An exposed strand edge, lined with greasy side chains and bordered by charged ones, poses a chemical problem: a binder must cover the nonpolar surface while replacing the water it strips from polar groups. The target here, a TOBE domain-containing protein from Paenibacillaceae, presents such a site. Every structure and outcome below is a computed prediction, not a laboratory measurement.

Target: MGSYNVLSRMDALKLFGKVDGAAQSFAIRPESVVLLKESAESLGTDRRIAAGMIRSVSILGNVIRYGVEAAGVRLTIDALNDGRTLPLAERSLVLLALDESQLLQLEKEGA

Starting minibinder: SRAALRRYLARLSPGGRRRYNRLERRLTLRAMKRLVMRLIRSIIRAAGPNKKNPPTTRILSETEDSQEMTVTDTKGNTYSFVLVGTSDEDQ

Predicted starting complex, target first:
């Protein structure tokens, strides 16, 4: 059951700080946004980080689906449920790692 | 629901209930800054010392309710951060 976060250009700018091209809407997959642990070990390099809050938590088998609000934008984020990781609670403060290369530009007519 | 989530957490991890209770807190710009600063310290420590490229932090913008900043570690990696305070009242 595939879903995407669909973002206006304004929302994308709030999250990423910059976007390339003239597209007016964007998509990013729930699994492409990374909820960071308190350690930098899995962060990667040259990343954009947004602070946010967990608004909802759903257990979907091998996926934990979070509703998250960050930078004034509401996002769905999917994390792997390996059965060994404690799900984040509602109202938890979190950090999101964002990768602009995962941001898909949408054509205006497709809106 | 809160009660259903707590019951689920207790079945998966006996310690999770205590950790969950400590995460029920007010989300403010101040709380976000504390969490971000912990991550920044972790980033700087993970990169290690480098006399040629010391770590730097720059505040790009700041308002009463928001902050944007960048950090460059000793390996030259750059990280940018965006923090916007949120209301405790959901919309």
């Amino acid at each position: 059951m595939g879903s995407y976060n669909v973002l206006s250009r304004m929302d994308a700018l709030k999250l990423f700080g910059k976007v390339d091209g003239a597209a007016q809407s964007f998509a990013i997959r729930p699994e492409s946004v990374v909820l960071l642990k308190e350690s930098a070990e899995s962060l990667g390099t040259d990343r954009r980080i947004a602070a946010g809050m967990i608004r909802s938590v759903s257990i979907l088998g091998n996926v934990i689906r979070y509703g998250v609000e960050a930078a004034g934008v509401r996002l769905t984020i999917d994390a792997l449920n390996d059965g060994r990781t404690l799900p984040l609670a509602e109202r938890s403060l979190v950090l999101l790692a964002l990768d602009e290369s995962q941001l898909l530009q949408l054509e205006k007519e497709g809106a | 629901s809160r009660a259903a989530l707590r019951r689920y957490l207790a079945r998966l991890s006996p310690g999770g209930r205590r950790r969950y209770n400590r995460l029920e807190r007010r989300l403010t710009l101040r709380a976000m800054k504390r969490l971000v600063m912990r991550l920044i310290r972790s980033i700087i420590r993970a990169a290690g010392p480098n006399k040629k490229n010391p770590p730097t932090t720059r505040i790009l913008s700041e308002t009463e309710d928001s902050q944007e900043m960048t950090v460059t570690d000793t390996k030259g990696n750059t990280y940018s951060f965006v923090l916007v305070g949120t209301s405790d009242e959901d919309q």

The binder begins with its second helix against target L93, V94 and L95, and its third strand paired with the target backbone from R47 to A51. Substitutions always refer to the binder, and each step builds on the best design so far.

## Step 1: Two helices and a strand

Y8F, L23F and F81M arrive together. In the first helix, Y8 rests on target I59; in the second, L23 grazes target R91 and S92; in the third strand, F81 lies against target I49. Predicted binding comes out far weaker than for the starting design. No reliable pose emerges, so the loss cannot be traced to any one substitution.

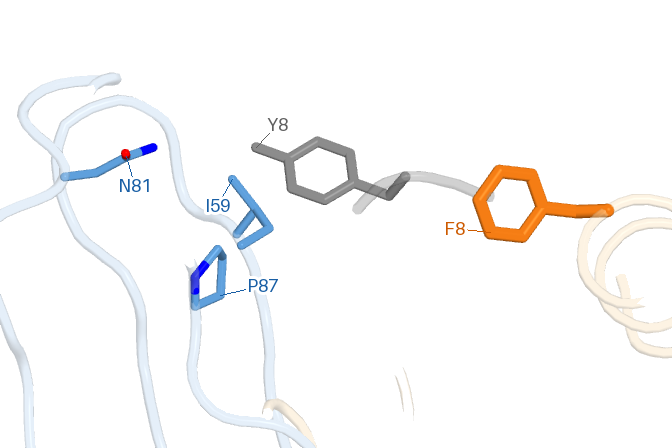
Y8F, laid onto the earlier pose near target I59, N81 and P87, with the old side chain gray, the new one orange and target residues blue. Dashes in these pictures mark polar contacts in a single prediction; only those that persist from model to model count as bonds in the text.

## Step 2: Along the helices

Next come L5T, L35Y and S42M. Binder L5 touches target V57, L35 covers target L93, V94 and L95, and binder S42 hydrogen-bonds to the backbone of target A40. The target is expected to be bound far worse, and the binder finds no convincing placement. Methionine cannot supply serine's hydroxyl, but any of these substitutions could be responsible. The starting design stays.

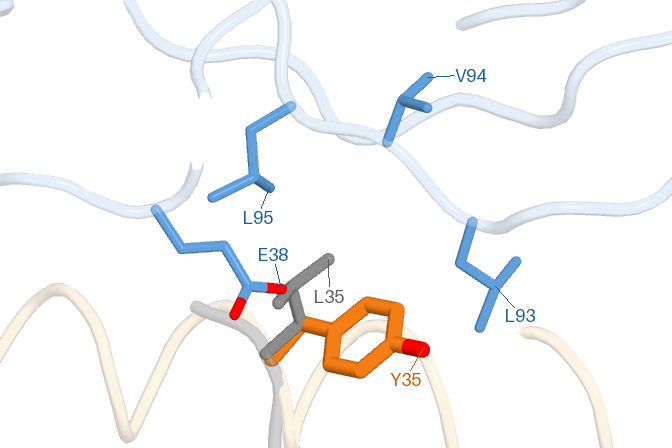
L35Y beside target E38, L93, V94 and L95.

## Step 3: Early in the third strand

Y79E replaces a ring that lies against target L43, T45, R47 and I49 and hydrogen-bonds to the backbone of target G44. The model says this greatly strengthens the interface, and Y79E is carried forward.

The glutamate touches only target R47, and the pose shifts. Binder Y20 leaves target A89, and binder L39 leaves target A40 and I49. In the binder's tail, T86 gains hydrogen bonds to target R55 and E69, and the S87 backbone gains one to R55. The benefit may come from this reseating more than from glutamate itself.

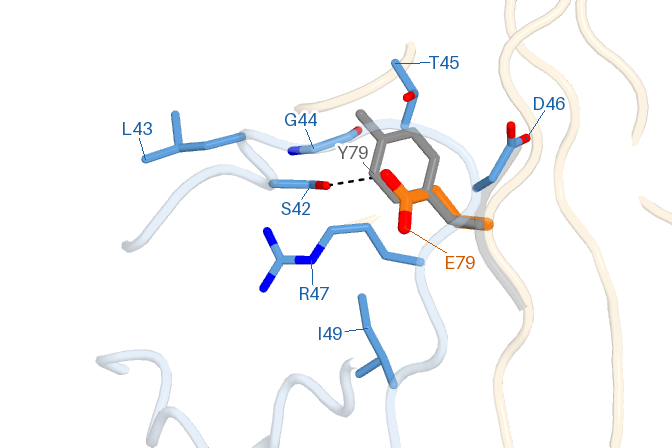
Y79E beside target L43, G44, T45, R47 and I49.

## Step 4: Strands and tail

This step combines E68P, E79Q and Q91K. In the second strand, E68 forms a salt bridge with target R48; binder E79 touches target R47, and Q91 touches target E69 and R74. The variant is predicted to fall far short of the best design so far, with no dependable pose. Removing acids near target arginines could hurt, as could proline in a strand, but the effects are inseparable.

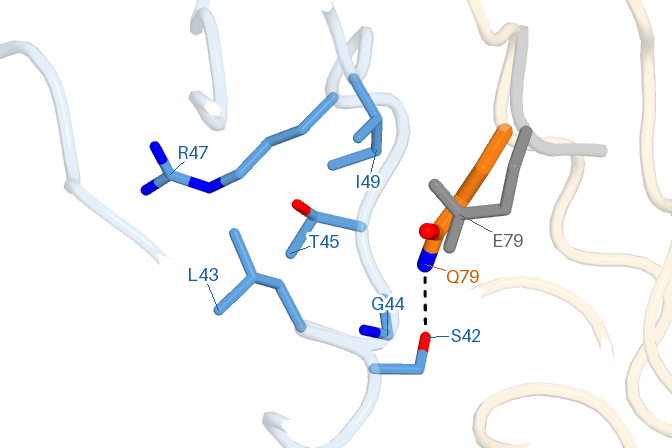
E79Q beside target T45, R47 and I49.

## Step 5: Late in the third strand

V84L enlarges a valine that sits against target A71. With it, modelled binding comes out far weaker, and no trustworthy pose remains. Valine branches close to the backbone and favors strands, so the longer leucine may crowd this spot or loosen the strand.

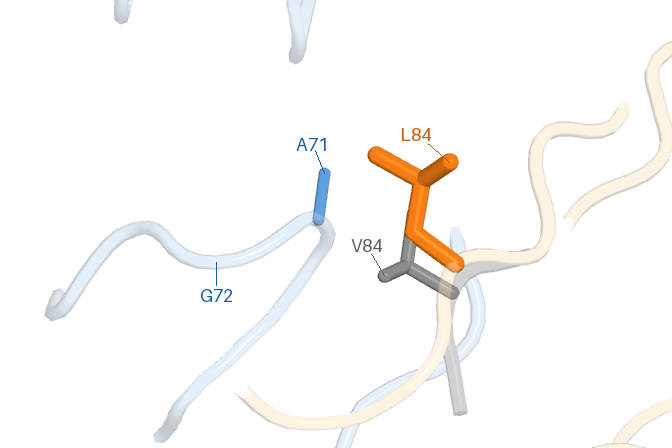
V84L beside target A71 and G72.

## Step 6: The second strand

E68W puts a large aromatic ring in place of the acid paired with target R48. The target is expected to be bound far worse, and the model cannot place the binder with confidence. Lost charge pairing is a likely cause, though added bulk may contribute.

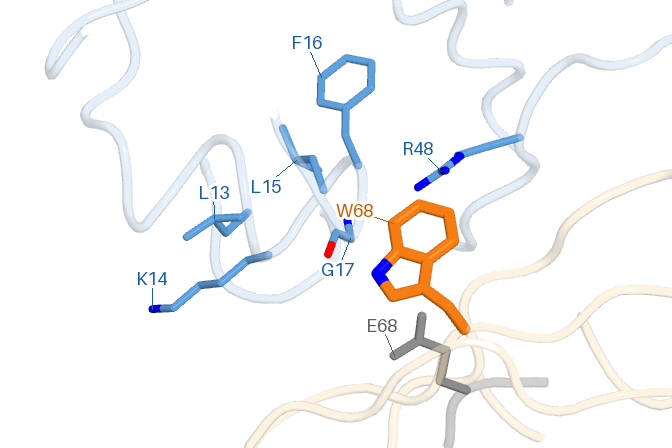
E68W near target K14, L15 and R48.

## Step 7: The middle of the third strand

V82I extends a side chain that touches target R48, A50 and A71, while its backbone pairs with target I49 and A51. The model says the interface stays about as strong. Isoleucine loses A71 but keeps the other contacts, probably because it shares valine's branching and strand preference. Elsewhere, binder R2 meets target R91, and the binder Q91 backbone bonds to target R74. Valine is retained.

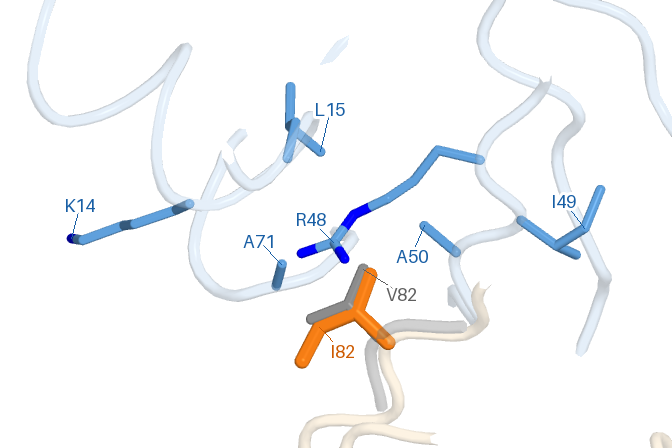
V82I beside target R48, I49, A50 and A71.

## Step 8: Charges and a helix contact

R2E, I43L and E68R are tried together. Binder R2 sits near the like charge of target R91, I43 touches target S42, and E68 pairs with target R48. The set is predicted to underperform the best design so far by a wide margin, and yields no credible pose. Arginine facing R48 is a plausible culprit, although it is not tested alone.

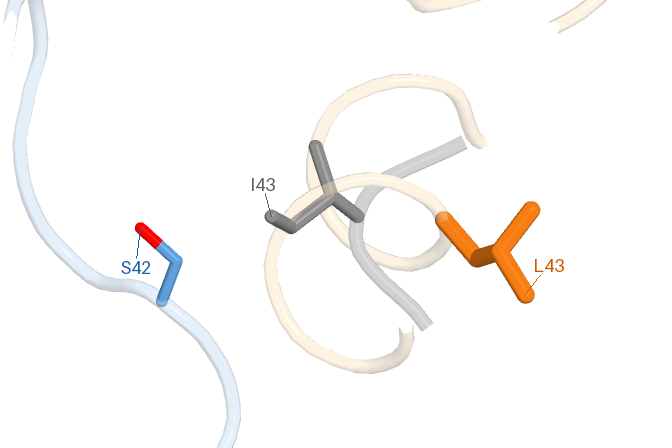
I43L, laid onto the earlier pose beside target S42.

## Step 9: The tail

S87Y alters a residue whose backbone hydrogen-bonds to target R55. Predicted binding comes out far weaker. The tyrosine finds no lasting partner, and binder N77 and E79 lose target T45 and R47, respectively. Even a backbone contact can depend on its side chain: the ring may keep the tail from lying in place.

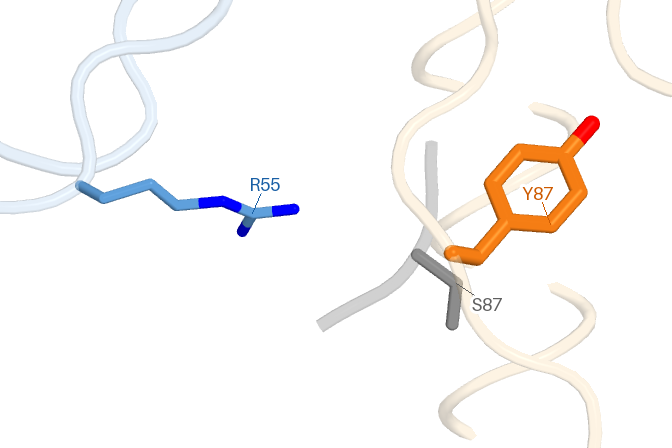
S87Y near target R55.

## Step 10: Side-chain length at 68

E68D shortens the acid that pairs with target R48. The target is expected to be bound about as well as before. Aspartate keeps the salt bridge, suggesting that charge matters more here than exact reach. Without a gain, glutamate stays.

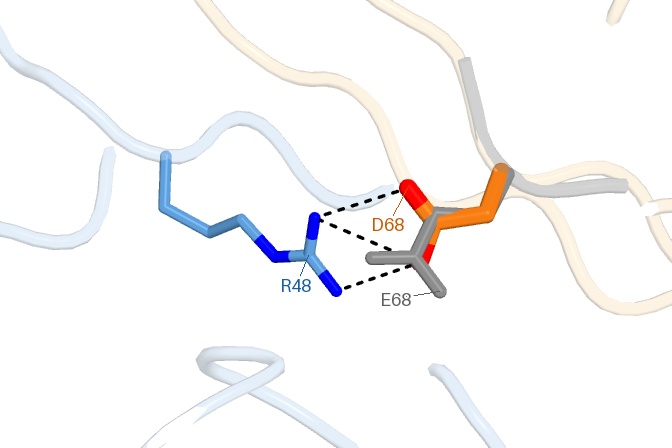
E68D beside target R48.

## Step 11: Within the second helix

L35P replaces the leucine covering target L93, V94 and L95. The model says this severely weakens the interface. Proline holds no stable contact, and binder N77, E79 and S80 lose their links to target T45, R47 and R48, respectively. Because proline lacks the amide hydrogen that a helix needs, it probably distorts the binder well beyond this position.

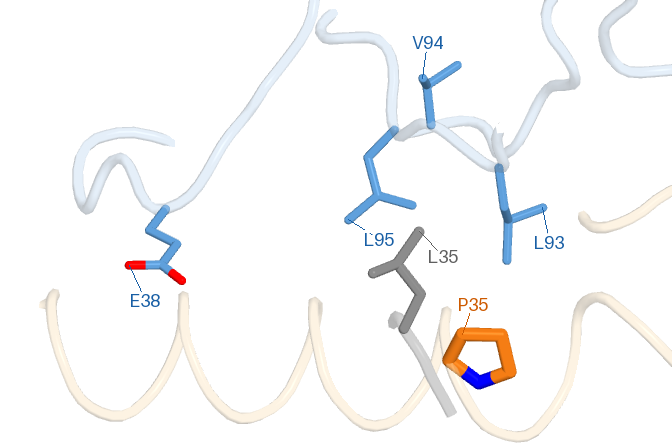
L35P near target L93, V94 and L95.

## Step 12: The first helix

R2K swaps one positive residue for another next to target R91. The variant is predicted to match the best design so far and is not kept. Lysine has no consistent partner, while binder L35 picks up target E38. The nearby like charges seem to cost little.

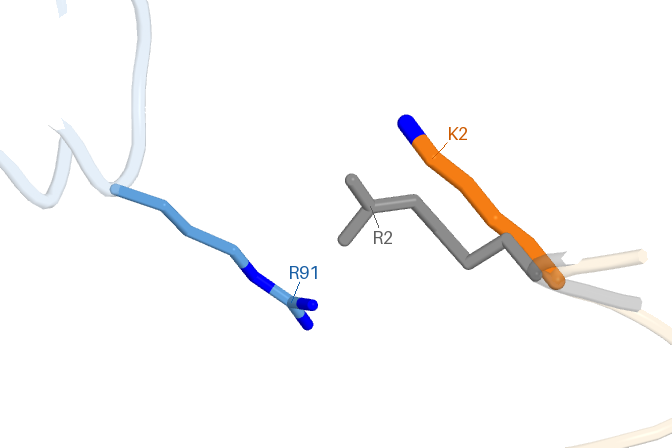
R2K near target R91.

## Step 13: Across both strands

E68R, F81D and V82A come as a set. Binder E68 pairs with target R48, F81 touches target I49, and V82 touches target R48, A50 and A71. Modelled binding comes out far weaker, with no settled pose. Charge reversal, an acid beside a greasy residue and thinner packing could each contribute.

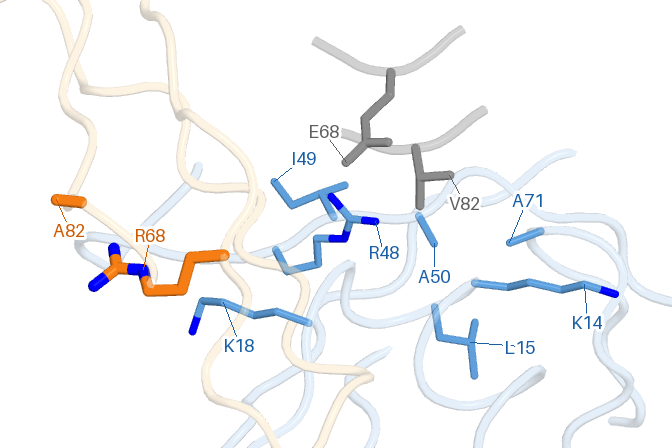
V82A and E68R, laid onto the earlier pose near target R48, I49, A50 and A71.

## Step 14: The base of the tail

T86V removes a hydroxyl from a residue that touches target M53 and hydrogen-bonds to target R55 and E69. The target is expected to be bound about equally well. The similarly shaped valine rests against M53 and E69, and binder L35 gains target E38. Those hydrogen bonds thus appear dispensable, perhaps because water competes for them. Threonine stays.

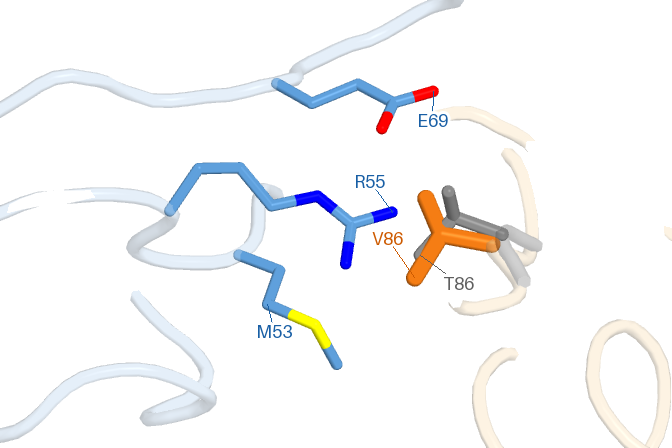
T86V beside target M53, R55 and E69.

## Step 15: An acid and two rings

This step joins E68D, V82W and L83F. Binder E68 pairs with target R48, V82 sits on target R48, A50 and A71, and L83 touches target A51. The model says the interface is greatly weakened.

The salt bridge and strand pairing survive. Tryptophan keeps valine's contacts and hydrogen-bonds to the backbone of target K14, while binder L39 regains target A40. However, F83 only brushes A51, and binder S80 loses its hydrogen bond to R48. These contacts hardly explain so large a drop. Since E68D alone is neutral, suspicion falls on the rings.

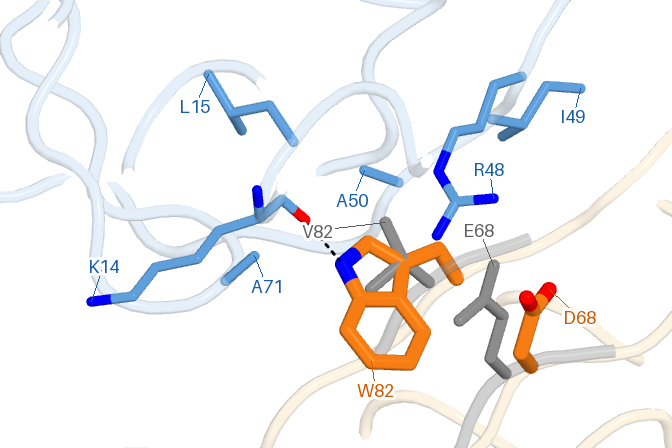
V82W and E68D near target K14, R48, A50 and A71.

## Step 16: Where helix meets strand

V36A, I43L and E79Y are made together. Binder V36 grazes target L95, I43 touches target S42, and E79 touches target R47. The variant is predicted to outperform the best design so far, and all three substitutions are carried forward.

Binder A36 still only skims target L95, but binder L43 reaches target A40 and L43, and Y79 covers target L43, T45 and I49. Binder L39 recovers target A40 and I49, and the T78 backbone bonds to target D46. Tyrosine's return shows that it is not inherently unsuitable. It may fit better among these new neighbors, though no single substitution can take the credit.

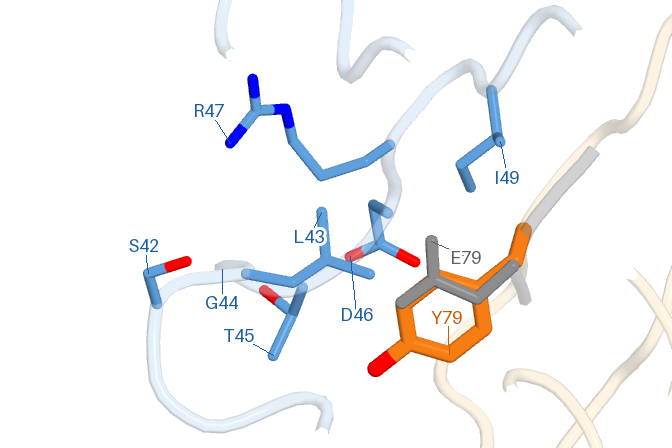
E79Y beside target L43, T45, R47 and I49.

## Step 17: Polarity at 35

L35S puts a small polar residue where leucine covers target L93, V94 and L95. Predicted binding comes out about equal, and leucine stays. Serine hydrogen-bonds to target E38, and binder S42 to the backbone of target A40. Meanwhile, binder L39 loses target A40 and I49, and Y79 loses target T45. Polar contacts may offset the lost packing, which suggests that proline's earlier problem lay in the backbone.

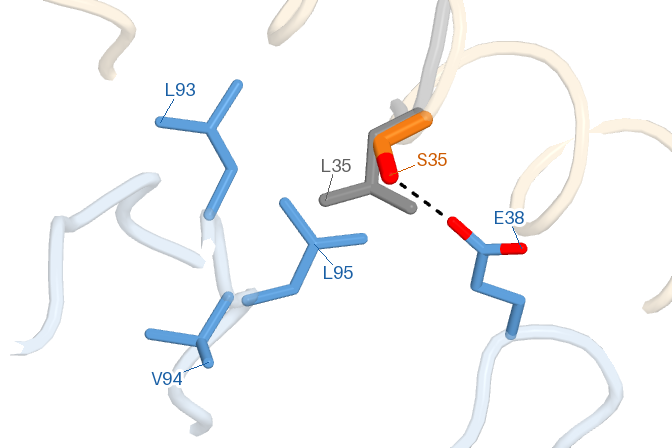
L35S near target E38, L93, V94 and L95.

## Step 18: Size at 43

L43F enlarges the binder leucine resting on target A40 and L43. The target is expected to be bound about as well, so leucine stays. The ring touches target E41, S42 and L43, and binder S42, N77 and S80 gain contacts with target A40, G44 and R48, respectively. Binder L39 and Y79 lose the same partners as with L35S, so the exchange appears even.

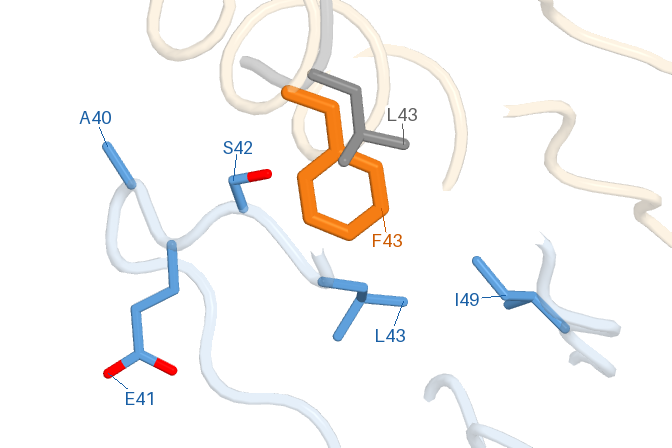
L43F beside target A40, E41, S42 and L43.

## What this target wants

The best design overall comes from step 16. It differs from the start only by V36A and I43L, yet is predicted to bind far better, with a confidently modelled interface.

Final design: SRAALRRYLARLSPGGRRRYNRLERRLTLRAMKRLAMRLIRSLIRAAGPNKKNPPTTRILSETEDSQEMTVTDTKGNTYSFVLVGTSDEDQ

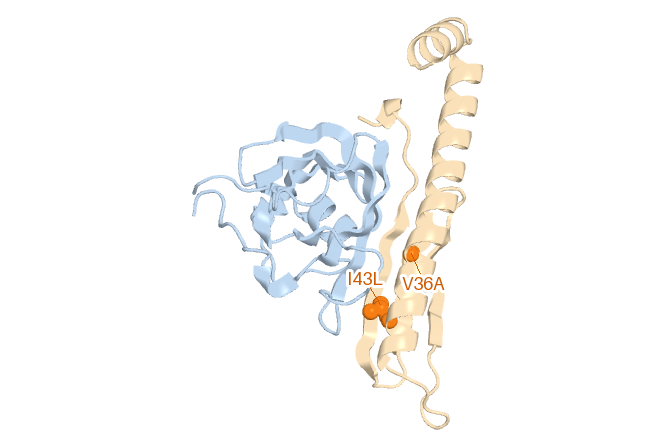
The whole final complex, with the target pale blue, the binder pale orange and side chains that differ from the start as orange spheres.

The predictions favor a binder strand whose positions 78, 80 and 82 pair with the target backbone from D46 to A51. They favor valine or isoleucine at binder 82, valine at 84, and an acid at 68 facing target R48. In the best design, binder L39, L43, Y79 and F81 cover the patch around target A40, L43 and I49, although position 79 also accommodates glutamate in a shifted pose. Binder M32 and L35 cover target L93, and the tail meets target R55 through T86, S87 and D88.

There is predicted latitude for lysine at binder 2, serine at 35, phenylalanine at 43 and valine at 86. The changes to avoid are proline at 35, tryptophan at 68, leucine at 84 and tyrosine at 87 and, less certainly, a positive charge at 68 or large rings at 82 and 83 together.